# Mutations in a minibinder against ADP-ribose pyrophosphatase

The target was ADP-ribose pyrophosphatase from Anaerolineae.

Target sequence: MEEKIVGTTRVYDGKLVKVDKLTVQLPDEAIALREVIKHPGAVAIVPLDEDQNVLMVRQFRIAAQRQLLEIPAGTLEPNEEPDLAAVREMREETGYQPQQIQHIGGVYPAPGYTTEYIHLYYATDLVESPLEQDSDEFIDLVRMPLSQAIDMVADGQIDDGKTIAGLLRVARMLGR

Starting binder sequence: MVIEMKMSDEEIEELKELMKEKVGMEMKIKTNGLPNFFVFDYEGAKYLLRIQDMGDYYDVKLTLMERN

Here is the predicted structure of the unmutated complex.
């Protein structure tokens, strides 16, 4: 059963996100209001080196008010294909270019109120090929055994949603 | 620049040999229905090669990423 959009009001038009109030008709024809945060989408990458270490990043997240340990990720540029974005973000945040990447699906981090969809990638055969980070990004590279990262997911030390999803998908793919 | 084509199993094997010979890359292509991507440098340019097993054929897309 679907909800039908019968009206839209843009209530915030920001640099990254836009917020709409939607007037919707429910399956029983009742009218309801929905608040939706429009987001351009993102990519996130699980990069594994030859020694079975995953490359992760630590950065401060204002919404969480602390540093989080995450897989490399970034917002899509206008009209940017996700596969190209995955390579670009890897180079910007880790300084490494993957020679091989595989799309492993995606995740809606919070579909109850945002359109954000994160394309997930598994990346291998990493070579140094840096790009400059954006001037407002301060990111520390962290390299650890994949098994340690999975243990940290299991015991709650990793609590970023896309990171949990990416790490566990890759672990399942590799039989770990 | 973007080049798109459909390839048979035999053509994919020929492409694997060409990539090994000209680029030095041994491509491991998963046939799980999701795209495989290979990033490489060749003759002063960087490319992204996308290969996806569609069952009856492979979708292949070569994209020029940048010139060095």
């Amino acid at each position: 059963m679907e909800e039908k959009i019968v009206g839209t009001t843009r209530v915030y038009d920001g640099k990254l996100v836009k917020v709409d109030k939607l007037t919707v008709q429910l399956p029983d024809e009742a009218i309801a209001l929905r608040e939706v945060i429009k987001h351009p989408g993102a990519v996130a990458i699980v990069p594994l080196d030859e020694d079975q270490n995953v490359l992760m990043v630590r950065q401060f997240r204002i919404a969480a008010q602390r540093q989080l340990l995450e897989i490399p990720a970034g917002t899509l540029e206008p009209n940017e294909e996700p596969d190209l974005a995955a390579v670009r973000e890897m180079r910007e945040e880790t300084g490494y270019q993957p020679q091989q990447i595989q799309h492993i699906g995606g995740v809606y981090p919070a579909p109850g109120y945002t359109t954000e969809y994160i394309h997930l990638y598994y990346a291998t055969d990493l070579v140094e090929s840096p790009l400059e980070q954006d001037s407002d990004e301060f990111i520390d590279l962290v390299r650890m055994p994949l098994s340690q990262a999975i243990d940290m997911v299991a015991d709650g030390q990793i609590d970023d949603g896309k990171t949990i999803a990416g790490l566990l998908r890759v672990a399942r793919m590799l039989g770990r | 620049m973007v080049i798109e084509m459909k390839m048979s199993d035999e053509e994919i094997e020929e492409l694997k040999e060409l990539m090994k010979e000209k680029v030095g890359m041994e491509m491991k292509i998963k046939t799980n229905g999701l795209p495989n991507f290979f990033v490489f440098d060749y003759e002063g340019a960087k490319y992204l090669l996308r290969i996806q097993d569609m069952g009856d054929y492979y979708d292949v897309k070569l994209t020029l990423m940048e010139r060095n």

All structures were modeled rather than measured, so every effect on binding described here is a prediction.

## Phenylalanine 37 to tryptophan, valine 39 to tyrosine, leucine 48 to methionine

Together, these three mutations lowered predicted affinity and were dropped. In the parent sequence, strand residues Phe37 and Val39 formed backbone hydrogen bonds with the target's Ile101 and Gln99, while Leu48 lay against target Asp83 and Leu84. The larger rings may have crowded the strand pairing, but the variant could not be placed reliably, and no single mutation could be blamed.

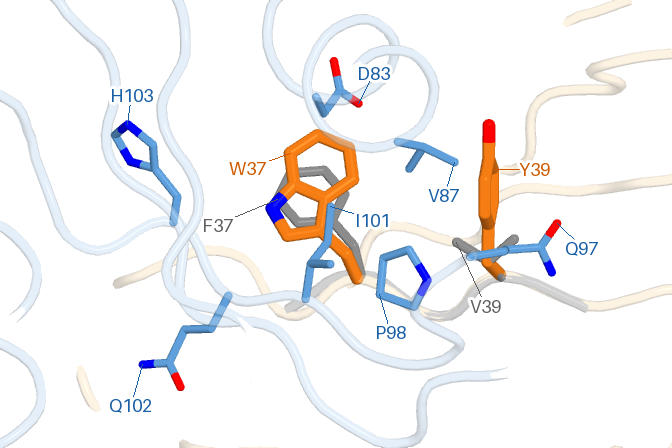
Binder Trp37 and Tyr39, overlaid on the parent's pose near target Asp83, Val87 and Ile101, with old side chains gray, new ones orange and target residues blue. Only one of the repeated predictions is pictured each time, with dashes for its possible hydrogen bonds; the text counts only contacts that most of the models share.

## Asparagine 32 to aspartate, phenylalanine 37 to histidine, phenylalanine 38 to leucine

This combination left predicted affinity about the same and was not kept. The binder's Asn32 had grazed target Gln102, Phe37 had rested on Asp83 and Ile101, and Phe38 had covered Gln100. The variant's placement was uncertain, but neither phenylalanine appeared indispensable.

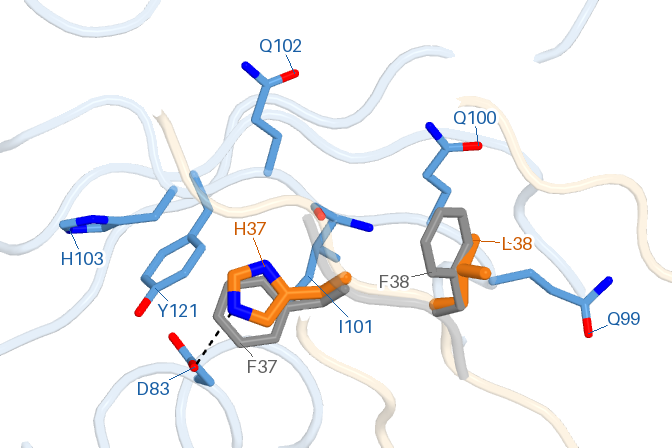
Phenylalanine 37 to histidine and phenylalanine 38 to leucine, with target Asp83, Gln100 and Ile101.

## Lysine 30 to arginine

Changing lysine 30 to arginine made little predicted difference, and lysine stayed. This binder loop residue had only brushed the target's Gln102. Arginine preserves the positive charge, but the model was too uncertain to show its contacts.

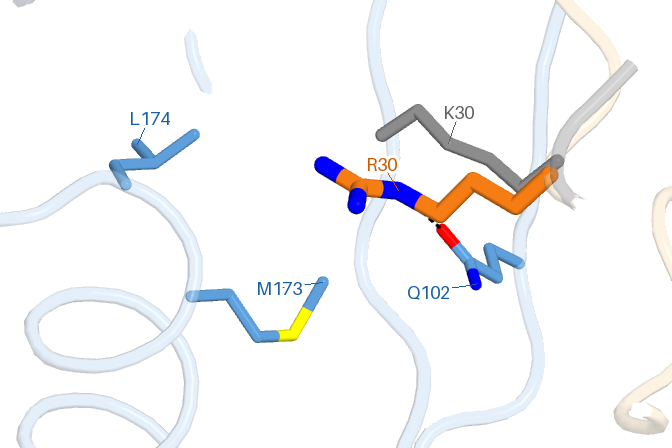
Lysine 30 to arginine, with target Gln102, Met173 and Leu174.

## Phenylalanine 37 to tyrosine

With phenylalanine 37 changed to tyrosine, predicted affinity held steady, and the parent sequence was retained. Both rings packed against target Asp83 and Ile101, and the backbone bond to Ile101 persisted. The added hydroxyl found no evident partner.

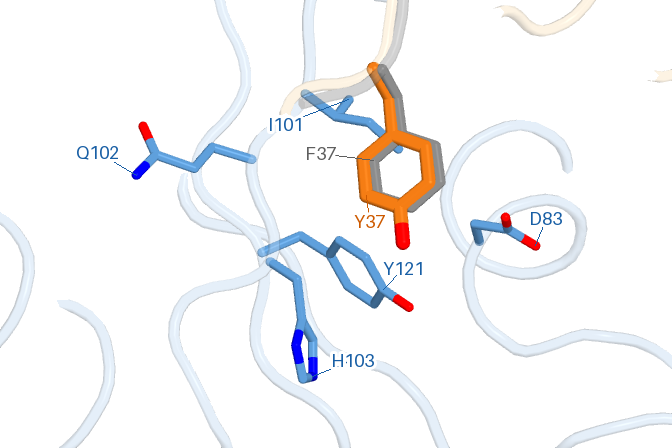
Phenylalanine 37 to tyrosine, with target Asp83, Ile101 and His103.

## Lysine 61 to glycine

The mutation of lysine 61 to glycine was expected neither to help nor to hurt, and was set aside. Neither residue, on the binder's fourth strand, made lasting contact with the target, which probably explained why losing the side chain cost so little.

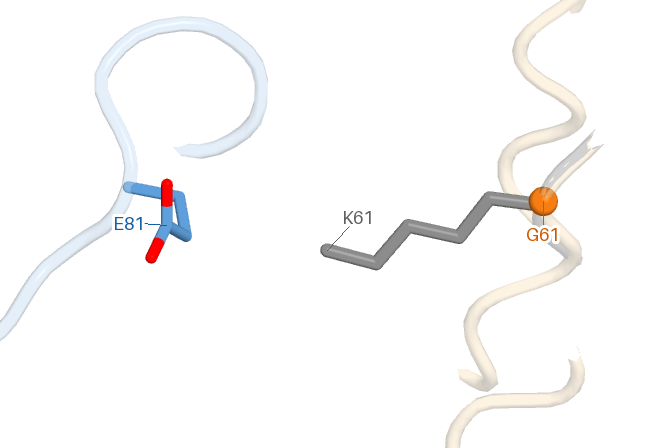
Lysine 61 to glycine, with target Glu81.

## Lysine 46 to isoleucine

Mutating lysine 46 to isoleucine left predicted affinity essentially level, so it was not adopted. On the binder's third strand, Lys46 had packed against and hydrogen-bonded to target Gln97, whereas isoleucine merely skimmed Arg91, Gln97 and Ser129. Possibly in compensation, binder Asp41 bonded to Gln97 and binder Thr63 settled against target Leu84.

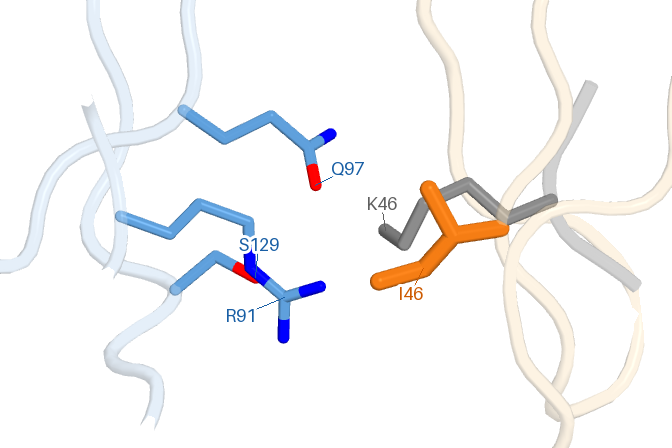
Lysine 46 to isoleucine, with target Arg91, Gln97 and Ser129.

## Proline 35 to lysine, asparagine 36 to aspartate, lysine 61 to arginine

Predicted affinity hardly moved with these three mutations, and none was carried forward. Binder Lys35 formed a backbone hydrogen bond with target His103, which proline had only grazed, while position 36 stayed marginal. Binder Arg61 gained a salt bridge to target Glu81, and binder Thr63 met target Leu84. The contacts did not explain the lack of benefit.

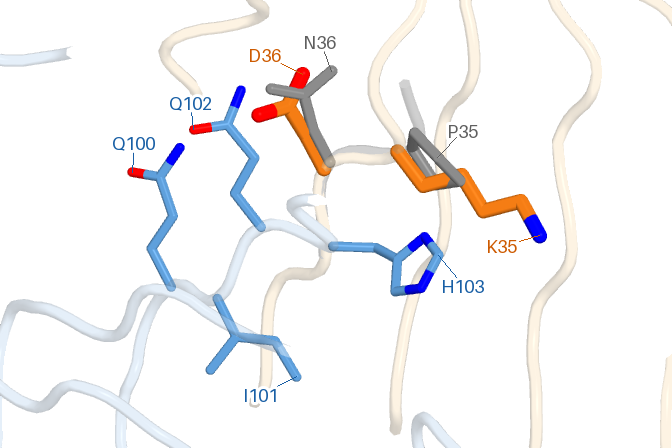
Proline 35 to lysine and asparagine 36 to aspartate, with target Gln100, Ile101, Gln102 and His103.

## Leucine 34 to valine

Shortening leucine 34 to valine had no clear predicted effect, and leucine remained. This binder loop residue had made only glancing contact with target His103, so there may have been little to lose. The variant's binding position was unresolved.

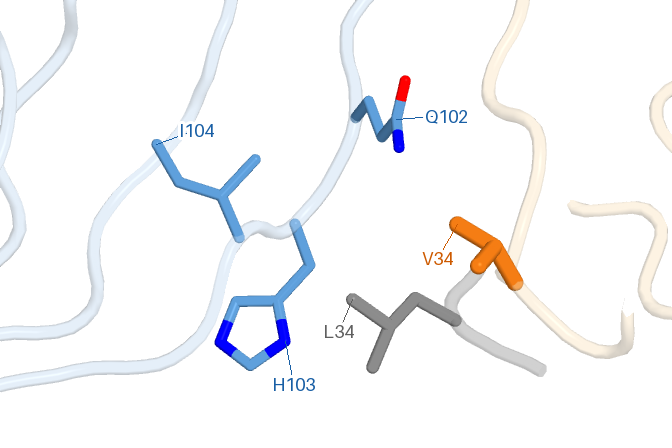
Leucine 34 to valine, with target Gln102, His103 and Ile104.

## Phenylalanine 38 to glutamine

Changing phenylalanine 38 to glutamine was expected to hurt, and the variant was discarded. The binder's ring had lain over target Gln100, and no dependable pose emerged for its polar replacement. Since leucine had been tolerated here alongside other mutations, the position probably favored a nonpolar side chain, aromatic or not.

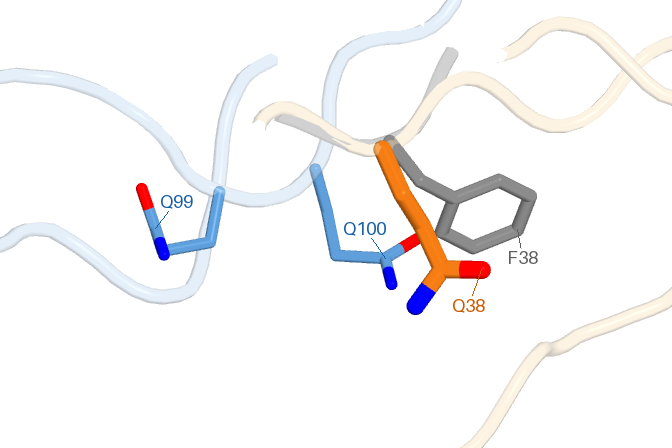
Phenylalanine 38 to glutamine, with target Gln99 and Gln100.

## Lysine 28 to leucine

For lysine 28 to leucine, predicted affinity was comparable to that of the parent sequence, which was kept. This binder loop residue had bonded to target Gln100 through its backbone, an interaction that need not depend on the side chain. The model was too uncertain to confirm that the bond survived.

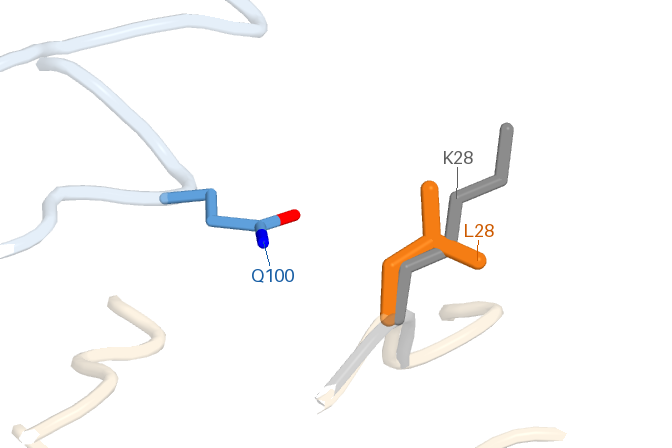
Lysine 28 to leucine, with target Gln100.

## Leucine 34 to lysine, leucine 48 to phenylalanine, glutamate 66 to isoleucine

Predicted affinity fell with this combination, which was abandoned. Binder Leu34 had been peripheral, but Leu48 had packed on the target's helical Asp83 and Leu84, and binder Glu66 had formed a salt bridge with target Arg91. Isoleucine cannot form that bridge, and phenylalanine may have fitted the helix poorly. Without a trustworthy pose or single mutants, the cause remained open.

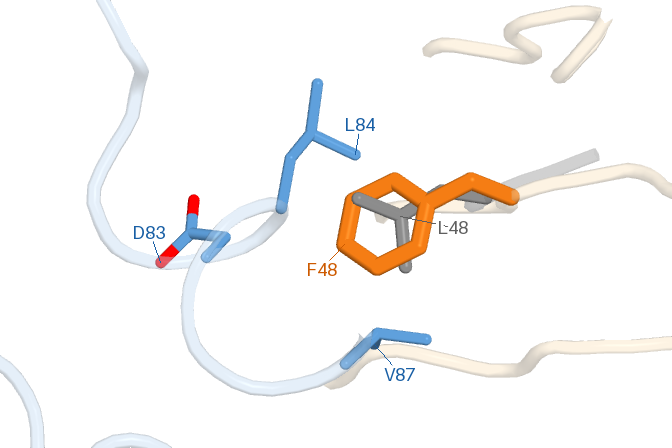
Leucine 48 to phenylalanine, with target Asp83, Leu84 and Val87.

## Proline 35 to aspartate, valine 39 to threonine, lysine 46 to leucine

With these three mutations predicted affinity rose, and the variant became the parent sequence. Binder Thr39, similar in shape to valine but bearing a hydroxyl, still packed on target Val87 and Gln97 and paired with the Gln99 backbone. It added hydrogen bonds to target Gln97 and the Pro98 backbone.

Binder Leu46 rested on Gln97 without lysine's hydrogen bond, and Asp35 remained peripheral. Elsewhere, binder Asn32 bonded to target Gln102, and binder Thr63 packed on target Leu84. The gain could not be assigned to any one mutation.

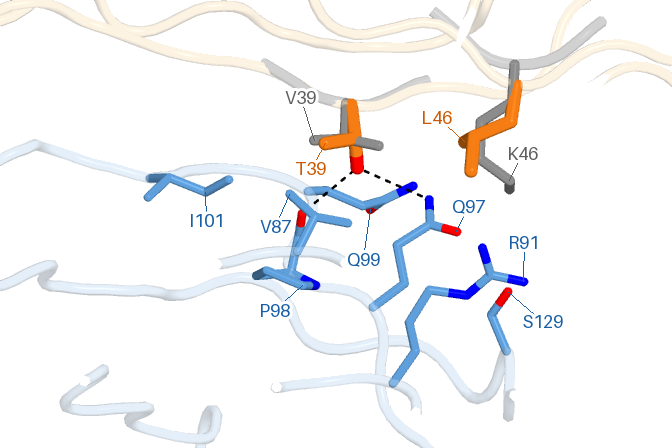
Valine 39 to threonine and lysine 46 to leucine, with target Val87, Gln97, Pro98 and Gln99.

## Threonine 39 to isoleucine

Mutating threonine 39 to isoleucine left predicted affinity roughly unchanged, and threonine stayed. Isoleucine gave up the hydroxyl's hydrogen bonds but preserved the backbone pairing and extended its packing to target Pro98, Gln99 and Ile101. Broader packing apparently offset the lost polar contacts.

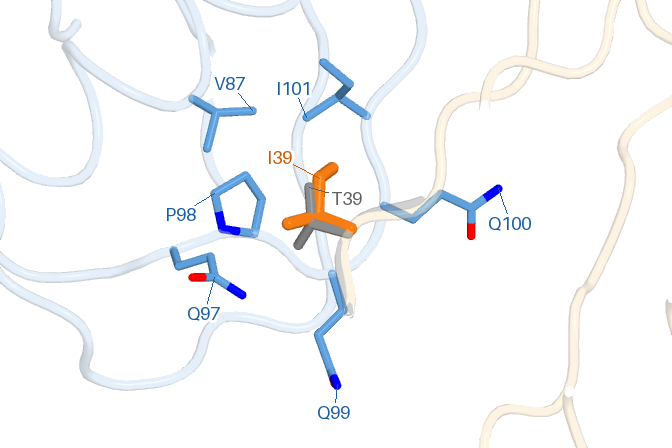
Threonine 39 to isoleucine, with target Val87, Gln97, Pro98, Gln99 and Ile101.

## Phenylalanine 37 to isoleucine

With phenylalanine 37 changed to isoleucine, predicted affinity was much higher, and the mutation entered the parent sequence. The contacts did not account for the gain: isoleucine likewise packed on target Asp83 and Ile101 and kept the backbone bond, while binder Thr39 lost its packing on target Gln97. Being smaller and branched at the beta carbon, isoleucine may have fitted more closely or steadied the binder's strand.

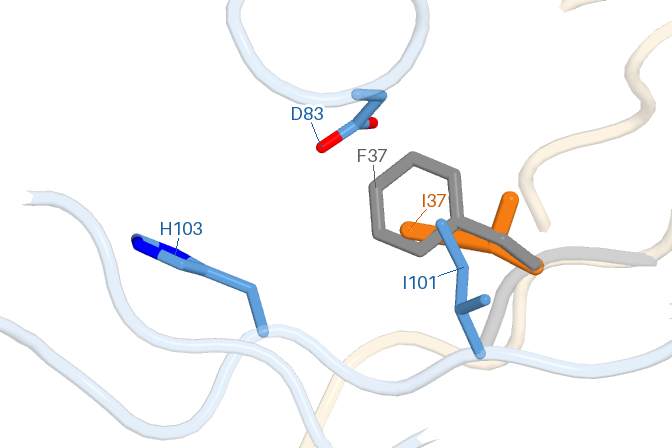
Phenylalanine 37 to isoleucine, with target Asp83, Ile101 and His103.

## Isoleucine 37 to tyrosine, threonine 39 to isoleucine, leucine 46 to lysine

Predicted affinity was lower for this variant, and the parent sequence stood. Binder Tyr37 kept isoleucine's partners, Ile39 again traded hydrogen bonds for packing, and Lys46 regained its bond to target Gln97. Binder Lys30, Leu34 and Asn36 also gained contacts with target Gln102, Met173 and Gln100, respectively. The earlier single mutations suggested that the ring at position 37 was the likeliest cause, although this variant did not isolate it.

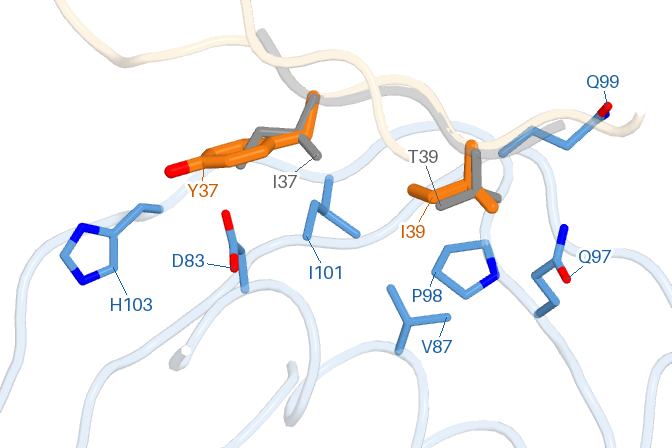
Isoleucine 37 to tyrosine and threonine 39 to isoleucine, with target Asp83, Val87, Gln97 and Ile101.

## Methionine 25 to glycine

Changing methionine 25 to glycine reduced predicted affinity, so methionine was retained. Its side chain had reached from a binder loop to lie against target Gln99, whereas glycine made no stable contact. The lost packing, perhaps with added loop flexibility, was a plausible cause.

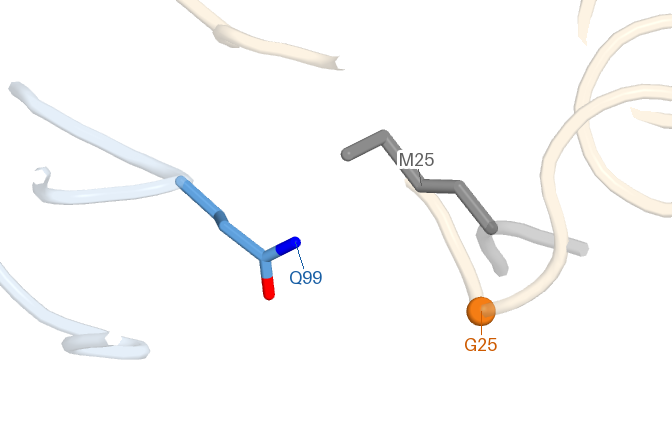
Methionine 25 to glycine, with target Gln99.

## Lysine 30 to arginine

In the current parent sequence, lysine 30 to arginine was expected to help, and it was carried forward. Lysine had only brushed target Gln100, Gln102 and Tyr122. Arginine, with its flat, donor-rich guanidinium group, packed against them and hydrogen-bonded to target Gln102 and Thr124. Binder Leu34 also met target Ile104, and the binder's Asp35 backbone bonded to Gln102. This mutation had been neutral in the starting binder, so the intervening changes may have positioned the loop to use it.

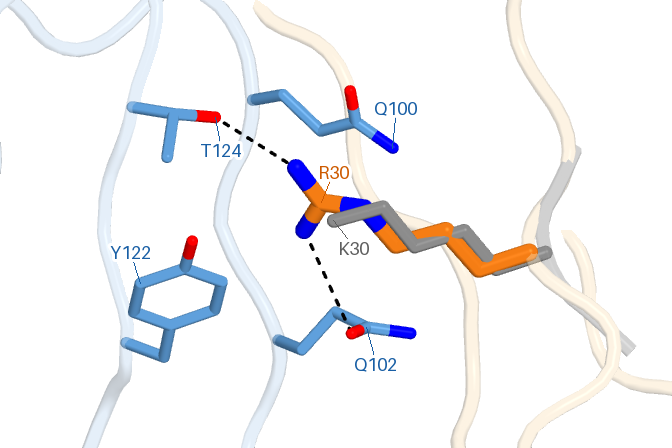
Lysine 30 to arginine, with target Gln100, Gln102, Tyr122 and Thr124.

## Lysine 28 to arginine

Predicted affinity was similar after changing lysine 28 to arginine, and lysine was kept. The backbone bond to target Gln100 persisted. Binder Asn36 gained a hydrogen bond to Gln100, while binder Leu34 lost its packing on target Ile104. As with leucine earlier, side-chain identity seemed to matter little here.

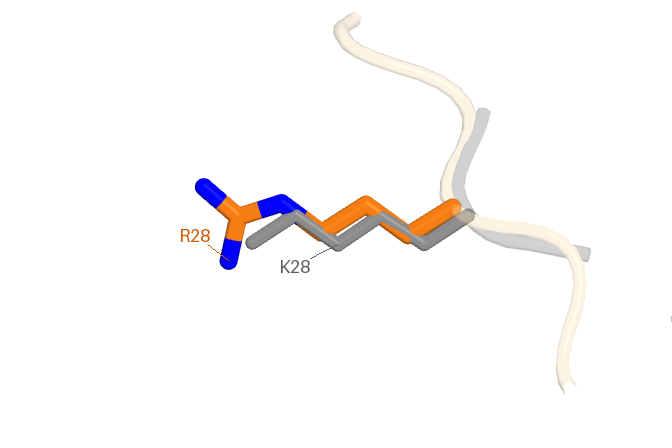
Lysine 28 to arginine, with no target residue near enough to be drawn.

## The final design and the target's preferences

The best design combined lysine 30 to arginine, proline 35 to aspartate, phenylalanine 37 to isoleucine, valine 39 to threonine and lysine 46 to leucine. Its predicted affinity was far higher than the starting binder's, and its interface was modeled with confidence.

Final binder sequence: MVIEMKMSDEEIEELKELMKEKVGMEMKIRTNGLDNIFTFDYEGALYLLRIQDMGDYYDVKLTLMERN

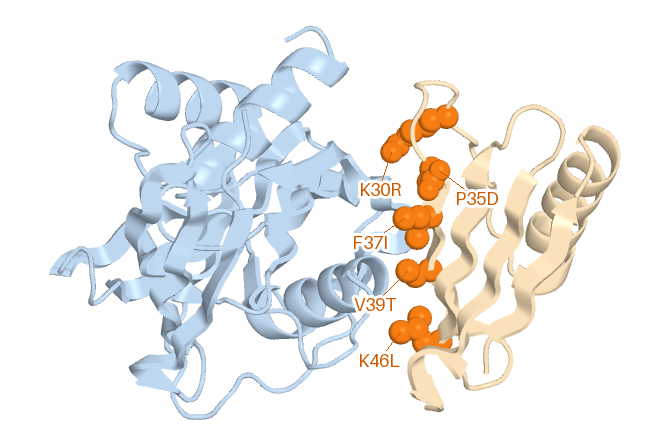
The final complex, with the target pale blue, the binder pale orange and side chains that differ from the start as orange spheres.

The predictions favored a binder strand paired with the target's backbone at Gln99 and Ile101, carrying compact, beta-branched side chains: isoleucine at 37, and threonine or isoleucine at 39. Around it, they favored a nonpolar residue at 38 over target Gln100, methionine at 25 against target Gln99 and, with the other retained mutations present, arginine at 30 reaching target Gln102 and Thr124. Binder positions 28, 46 and 61 appeared tolerant.

In the final model, binder Leu48, Thr63 and Met65 covered the target helix around Leu84 and Val87, while binder Arg50 and Glu66 formed salt bridges with target Asp83 and Arg91, though none was tested alone. The predictions argued against aromatic rings at binder position 37, glutamine at 38 and glycine at 25. Less certainly, since these came only in combinations, they disfavored tyrosine at 39, replacing Leu48 and removing the charge at 66.